How does a small helical protein hold on to a surface that mixes charge with grease? The target, a cupin domain protein from Corynebacterium, offers strands bearing nonpolar side chains alongside arginines, bordered by loops rich in proline and polar residues. A binder has to meet both kinds of chemistry at once.

Target sequence: MSTPMNILQVLKDAPPAQPARPRPAVKRLLQGDGANLIVFTFSPGQSLPDHQAAHPIVVQCLSGSLDFGCDGEKVRLEPGTLIHLPDHVVHRVDCPADSEGEAVLLLSMLTGERHP

Starting binder, an 88-residue minibinder: SSEEFDELDELLARLEDEGGNVLEYISREDIKQSLKFFDILMDDMGMSESQARKLFKADFKPEYGDEMSDEAIDELVALLIRFVLRRR

The predicted pose of the binder on its target:
Amino acid sequence: MSTPMNILQVLKDAPPAQPARPRPAVKRLLQGDGANLIVFTFSPGQSLPDHQAAHPIVVQCLSGSLDFGCDGEKVRLEPGTLIHLPDHVVHRVDCPADSEGEAVLLLSMLTGERHP
Amino acid sequence: SSEEFDELDELLARLEDEGGNVLEYISREDIKQSLKFFDILMDDMGMSESQARKLFKADFKPEYGDEMSDEAIDELVALLIRFVLRRR
């Protein structure tokens, strides 16, 4: 039975951690209508240093905790906290080296048509 | 897929032509994971070529700087970035 729904098990489908590398493991979950969905698995000490996205984004930590940095501010990301950024806003994500374990980040890039 | 095999083969051929014996020091799996990471960040998230080059170099120099010269690492990074950009 087919359905218009794209159903994702984000924590189940998150990529295996790669603790020997400096960057989190990453997986493209969906290039859908109006959104790209990307999941990262962080090990302690890994980071996405300052960068920006070409579209507005919504960022959520689904498991564990992470530090989100933007404009000189740092926000602890834990499950239940959601951050929205406009396009081209510089930000970073860090999993502290003293973190207790892995963290899973879902990035939803809002690629939909912009209203003129 | 057939497209994935073609892209890997093309990359390996260019690395042998321009990167010397890079495959003696860097595993195919490390190259594949680095390409996957930067493909997603550059294509899906809009990371600039300049930033991708900087991060790529920061990832490789501590690991392989004793086995490969700075120039070889710079050439490898440039090749990988061009490979990612050409796919788009």

The binder faces the site with its second and third helices and the loop between them. All structures and outcomes here are computed, not measured.

The first candidate changes methionine 45 to glutamine and aspartate 59 to isoleucine, and the predicted effect on binding is favorable. At the end of the second helix, Gln45 keeps a backbone hydrogen bond to target Ala54 and contact with Met109, but exchanges Ile38 and Leu107 for Ala53. In the third helix, Ile59 gives up a salt bridge to target Arg23 and packs against that arginine and Pro49. The added nonpolar contact may help, though neither edit is tested alone. Both carry forward into the best design so far.

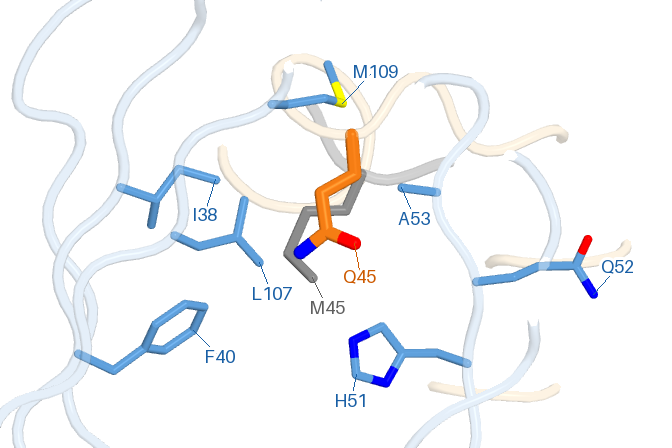
Methionine 45 to glutamine near target Ile38, Ala53 and Met109, with the old side chain gray, the new one orange and the target's residues blue. The close-ups each come from a single predicted structure, whose polar contacts are dashed; a bond that most other predictions lack is treated as absent in the text.

Changing aspartate 39 to tryptophan and glutamate 63 to tryptophan makes the binder's predicted binding far worse. Trp39 loses the salt bridge to target Arg28 and finds no lasting partner. Trp63 lies against target Arg21 and Pro22 and hydrogen bonds to the proline's backbone, but forfeits the salt bridge to Arg23. These contacts apparently cannot make up for two lost charge pairs.

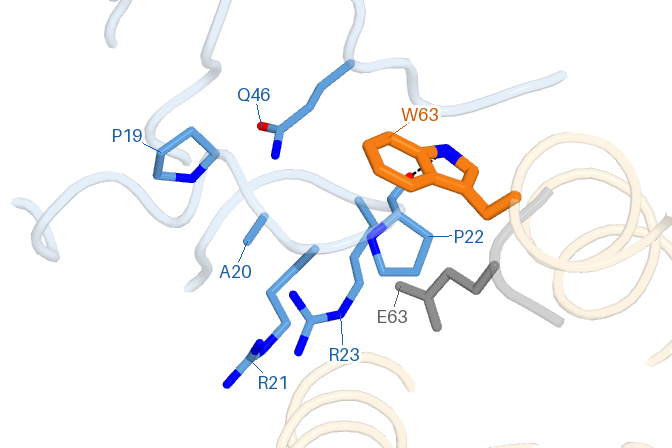
Glutamate 63 to tryptophan beside target Arg21, Pro22 and Arg23.

With isoleucine 40 to tyrosine and alanine 58 to methionine, much predicted affinity is lost. Ile40 normally rests across target Val26, Lys27, Arg28 and Ile38, while Ala58 meets Pro49. The candidate has no reliable docked arrangement. Either larger side chain could crowd the interface.

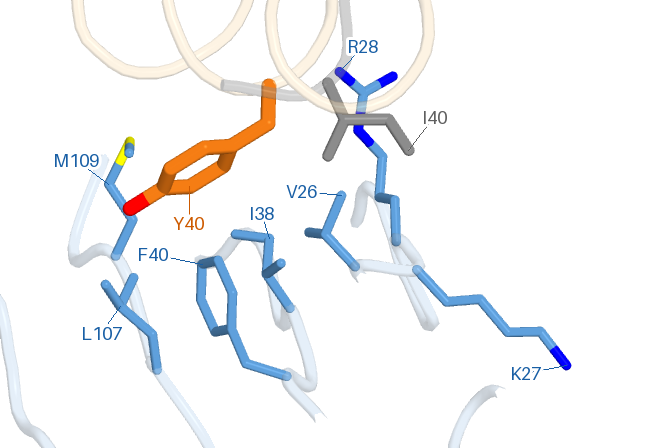
Isoleucine 40 to tyrosine near target Val26, Lys27, Arg28 and Ile38.

According to the structural model, leucine 55 to alanine sharply decreases binding. Leu55 reaches from the third helix to target Pro49 and His51, and with alanine the binder's placement becomes uncertain. A methyl group is probably too short to cover those two rings.

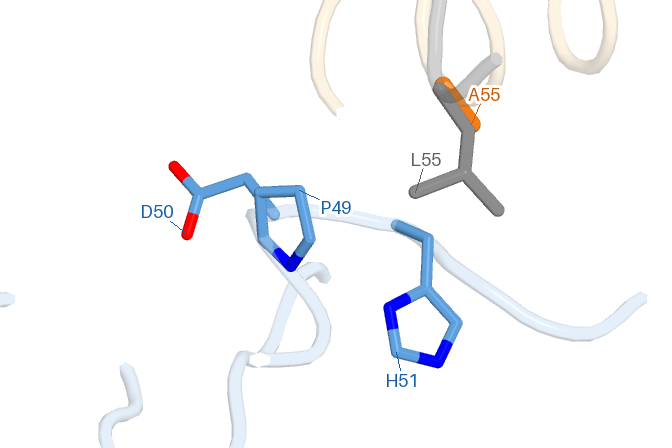
Leucine 55 to alanine beside target Pro49 and His51.

For predicted binding, glycine 46 to histidine together with leucine 55 to tryptophan is strongly detrimental. Gly46, in the binder's loop, only grazes target Ala54 and Met109. No convincing complex emerges, perhaps because the loop needs glycine's flexibility or because tryptophan overfills the leucine's place.

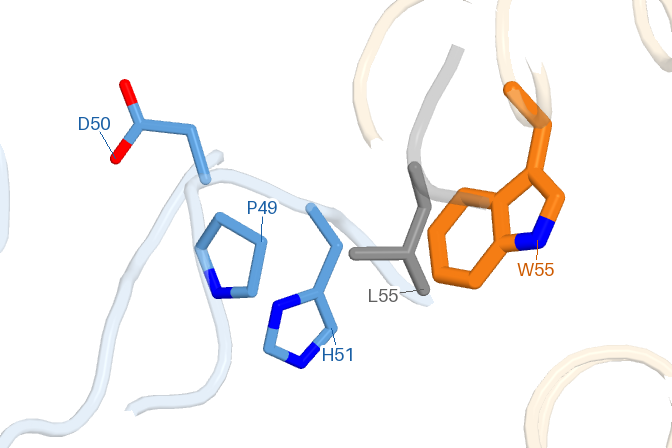
Leucine 55 to tryptophan beside target Pro49 and His51.

Leucine 55 to isoleucine is evaluated next, and the prediction is very unfavorable. Packing on target Pro49 and His51 again gives way to an uncertain placement. Isoleucine matches leucine in size but branches closer to the backbone, so shape appears to matter here as well as greasiness.

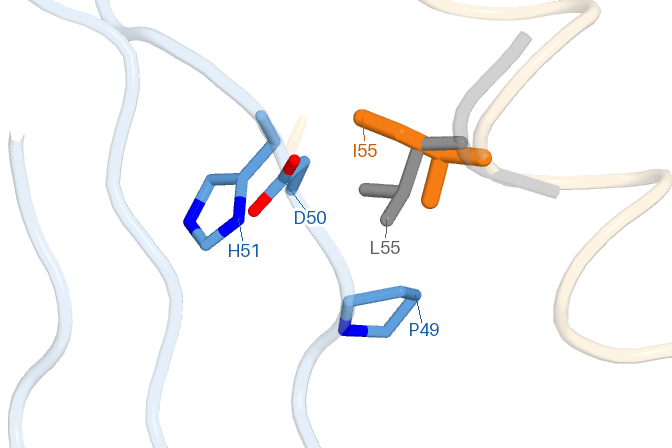
Leucine 55 to isoleucine beside target Pro49 and His51.

Changing glutamine 45 to valine makes the binder bind about the same in the model. Valine keeps the contacts with target Ala53 and Met109 and the backbone bond to Ala54, which suggests that glutamine's amide is dispensable. Gln45 stays in the best design so far.

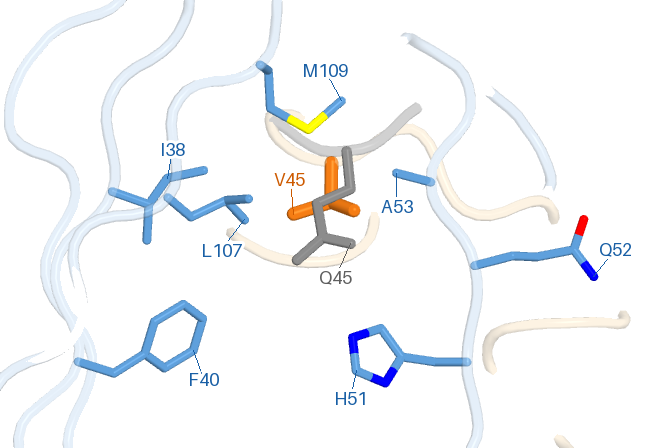
Glutamine 45 to valine near target Ala53 and Met109.

As a result of glycine 46 to isoleucine and glutamate 63 to methionine, predicted affinity falls steeply. The model cannot settle on a complex. The pair puts a branched side chain into the loop near target Ala54 and removes the charge that pairs with Arg23, and either could be responsible.

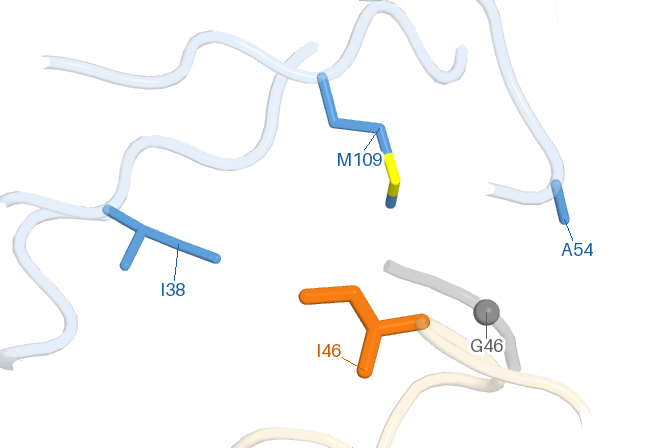
Glycine 46 to isoleucine, overlaid on the earlier design's pose near target Ala54 and Met109.

In the structural model, phenylalanine 37 to leucine greatly decreases binding. Leu37, in the second helix, still touches target Arg23 and Val26, although binder Pro62 loses its contact with Pro22. The contacts hardly explain so large a drop. A flat aromatic ring may simply fit against the arginine better.

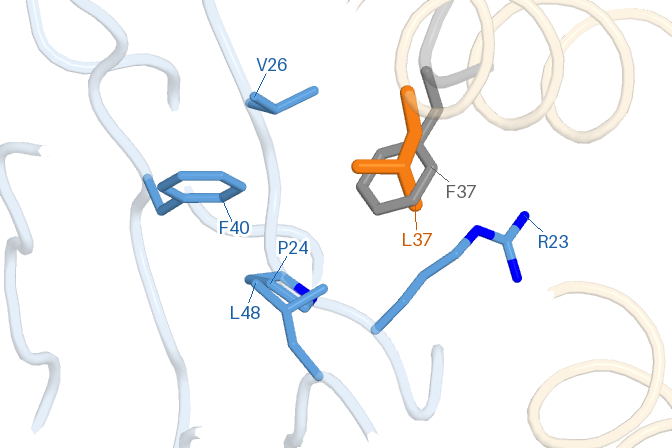
Phenylalanine 37 to leucine near target Arg23 and Val26.

Glutamine 45 to aspartate with glutamate 63 to aspartate is predicted to be highly detrimental, and leaves no dependable pose. Asp45 would bring a charge toward the target's nonpolar Ala53 and Met109, where shedding water is costly. Asp63 keeps its charge but may be too short to reach Arg23.

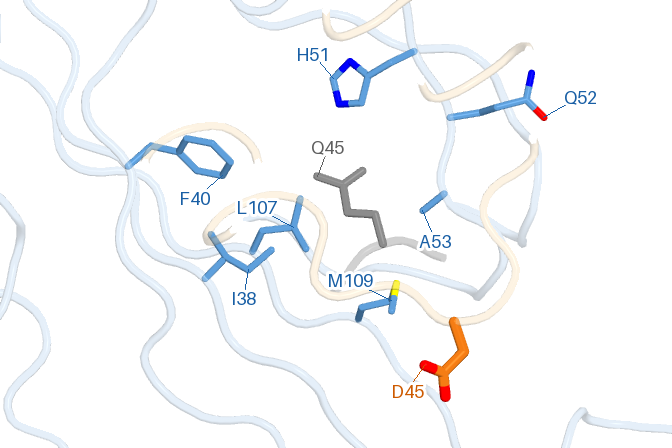
Glutamine 45 to aspartate, overlaid on the earlier design's pose near target Ala53, Leu107 and Met109.

For methionine 47 to phenylalanine, the computed verdict on binding is strongly unfavorable. Met47 packs from the binder's loop onto target His51, whereas the phenylalanine candidate cannot be placed with confidence. A rigid ring may be unable to follow the path of the flexible methionine.

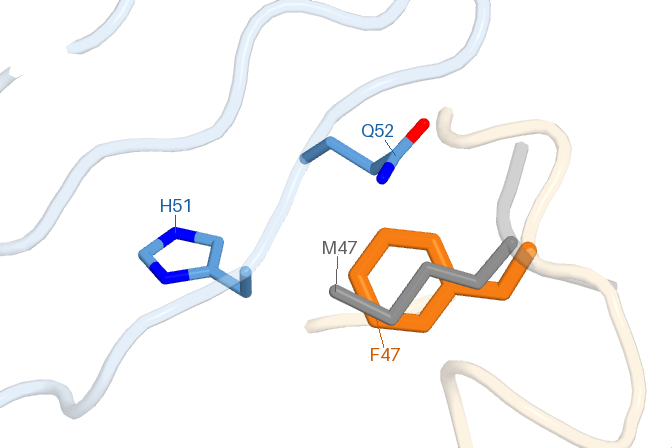
Methionine 47 to phenylalanine, overlaid on the earlier design's pose beside target His51 and Gln52.

Changing aspartate 43 to valine and phenylalanine 60 to aspartate makes modelled binding much worse. Asp43 forms a salt bridge with target Arg28 and a hydrogen bond with Gln31, while valine only brushes them. Asp60 loses the phenylalanine's faint contact with Arg23. Binder Phe37 gains contacts, but the third helix loses several, so the damage may extend beyond the missing polar bonds.

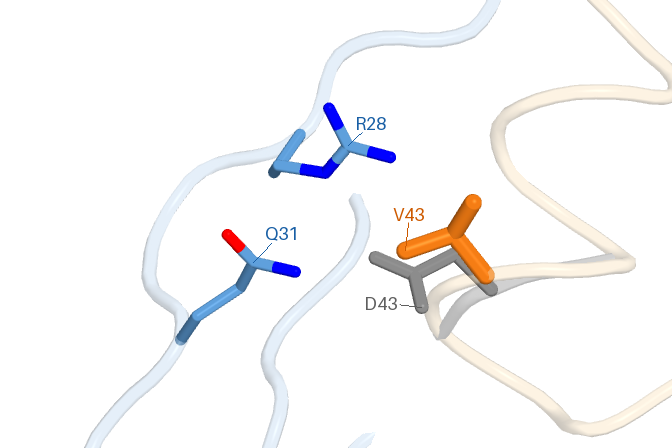
Aspartate 43 to valine beside target Arg28 and Gln31.

With methionine 47 to glutamate and tyrosine 64 to leucine, a great deal of predicted affinity is lost, and the docking is unresolved. Glutamate replaces the nonpolar chain lying on target His51 with a charged one. Tyr64 scarcely reaches target Arg21, which makes position 47 the likelier cause, though the pair cannot establish that.

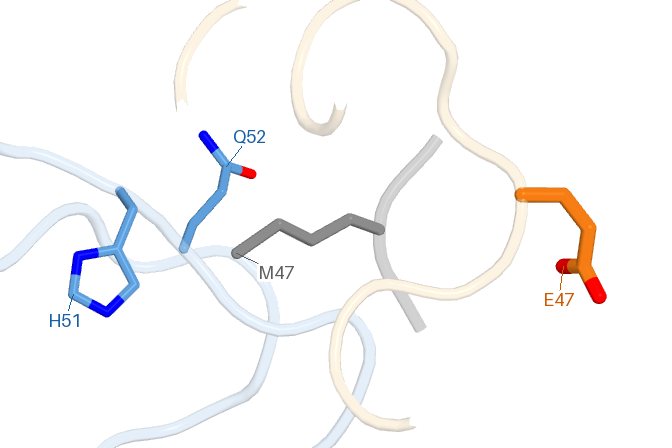
Methionine 47 to glutamate, overlaid on the earlier design's pose beside target His51 and Gln52.

According to the model, phenylalanine 37 to tryptophan with alanine 58 to leucine decreases binding. Trp37 adds target Pro24, Phe40 and Leu48 to its partners, and Leu58 stays on Pro49. However, binder Ser34 loses its hydrogen bond to Arg23, Leu41 leaves Phe40, and Gln45 leaves Ala53. The extra bulk seems to gain contacts at its neighbors' expense.

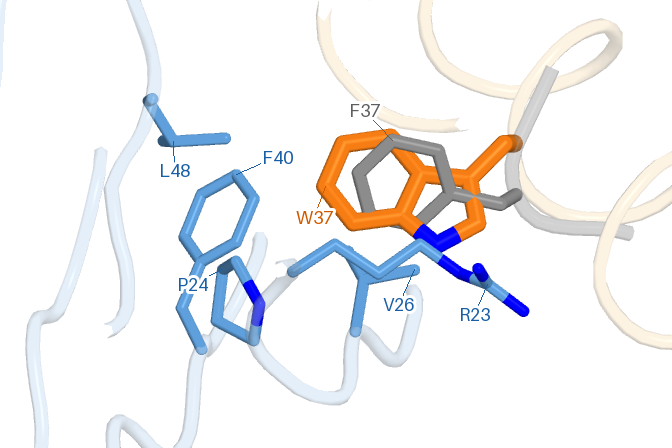
Phenylalanine 37 to tryptophan among target Arg23, Pro24, Val26, Phe40 and Leu48.

For expected binding, phenylalanine 60 to proline is severely detrimental, with no trustworthy complex predicted. Phe60 has little contact with target Arg23 to lose. More likely, proline, which lacks a backbone amide hydrogen, distorts the third helix and displaces its other contacts.

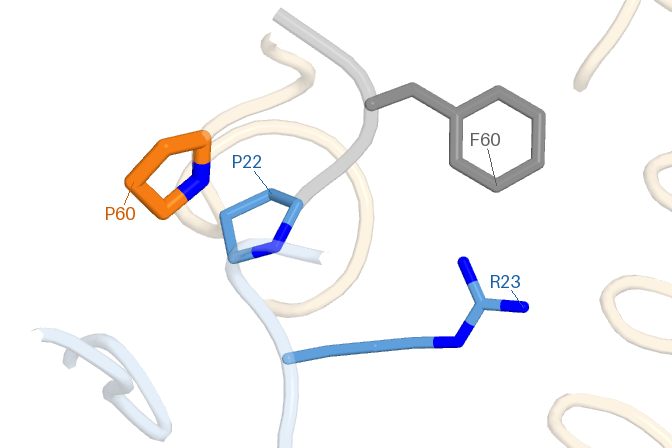
Phenylalanine 60 to proline, overlaid on the earlier design's pose near target Pro22 and Arg23.

Phenylalanine 37 to tyrosine and aspartate 43 to leucine are evaluated together, and the prediction is unfavorable. Tyr37 retains target Arg23 and Val26 and adds a hydrogen bond to the backbone of Pro24. Leu43 gives up the bonds to Arg28 and Gln31, only skimming Arg28 and Asn36. That loss plausibly outweighs anything the hydroxyl offers.

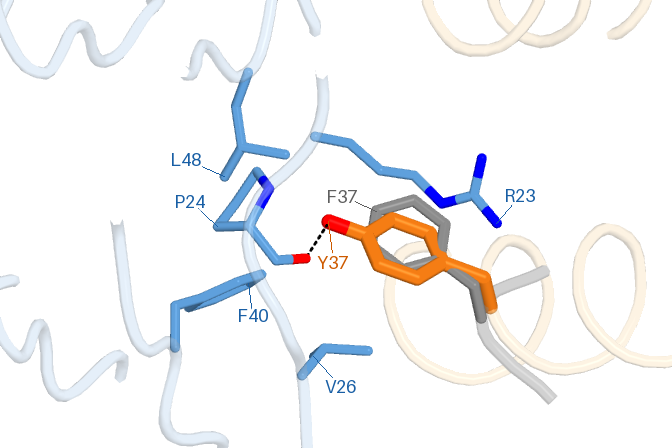
Phenylalanine 37 to tyrosine near target Arg23, Pro24 and Val26.

Changing glutamine 45 to leucine makes the binder bind better in the model. Leu45 keeps target Ala53 and the backbone bond to Ala54, and exchanges Met109 for Ile38 and Leu107. Since valine gave no gain, the benefit probably comes from a nonpolar side chain long enough to reach these strand residues. The edit carries forward into the best design so far.

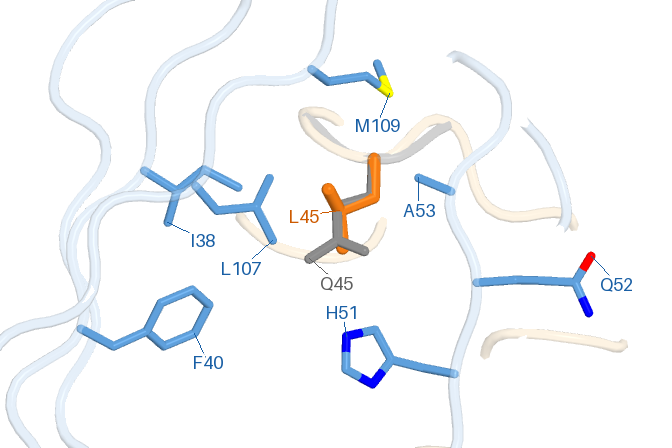
Glutamine 45 to leucine near target Ile38, Ala53 and Leu107.

As a result of isoleucine 40 to valine, predicted affinity is lost. Valine still packs on target Val26, Arg28 and Ile38 but no longer reaches Lys27. Removing one methyl group appears to leave this patch less well covered, and Ile40 stays.

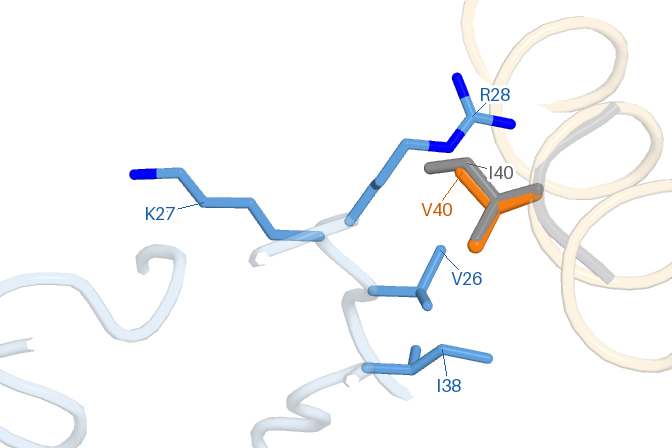
Isoleucine 40 to valine near target Val26, Lys27, Arg28 and Ile38.

The best design overall differs from the start by methionine 45 to leucine and aspartate 59 to isoleucine. It is predicted to bind far better, with a confidently modelled interface.

Final binder: SSEEFDELDELLARLEDEGGNVLEYISREDIKQSLKFFDILMDDLGMSESQARKLFKAIFKPEYGDEMSDEAIDELVALLIRFVLRRR

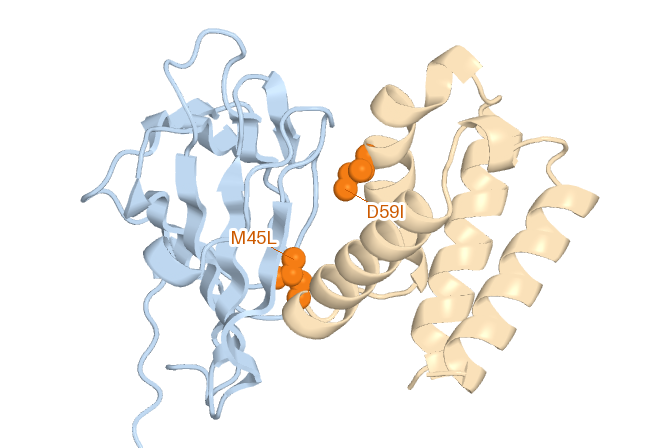
The whole final complex, with the target pale blue, the binder pale orange and the side chains that differ from the start as orange spheres.

For this target, the predictions favor closely fitted nonpolar side chains flanked by acids. The binder's second helix supplies aromatic Phe37 against target Arg23 and Val26, Ile40 across the strand from Val26 to Arg28, and Leu45 against Ile38, Ala53 and Leu107. Its loop lays flexible Met47 on target His51, and its third helix surrounds Pro49 with Leu55, Ala58 and Ile59. Binder Asp39, Asp43 and Asp44 pair with target Arg28, while Asp30 and Glu63 meet Arg21, and Glu63 also meets Arg23.

The predictions argue against shrinking or reshaping the side chains at binder positions 37, 40, 47 and 55, and against proline at 60. On the weaker evidence of paired edits, they also discourage replacing the acids at 39, 43 and 63, adding bulk at 46 or 58, and putting a negative charge at 45. They favor a side chain that fits its own patch while leaving its neighbors' contacts intact.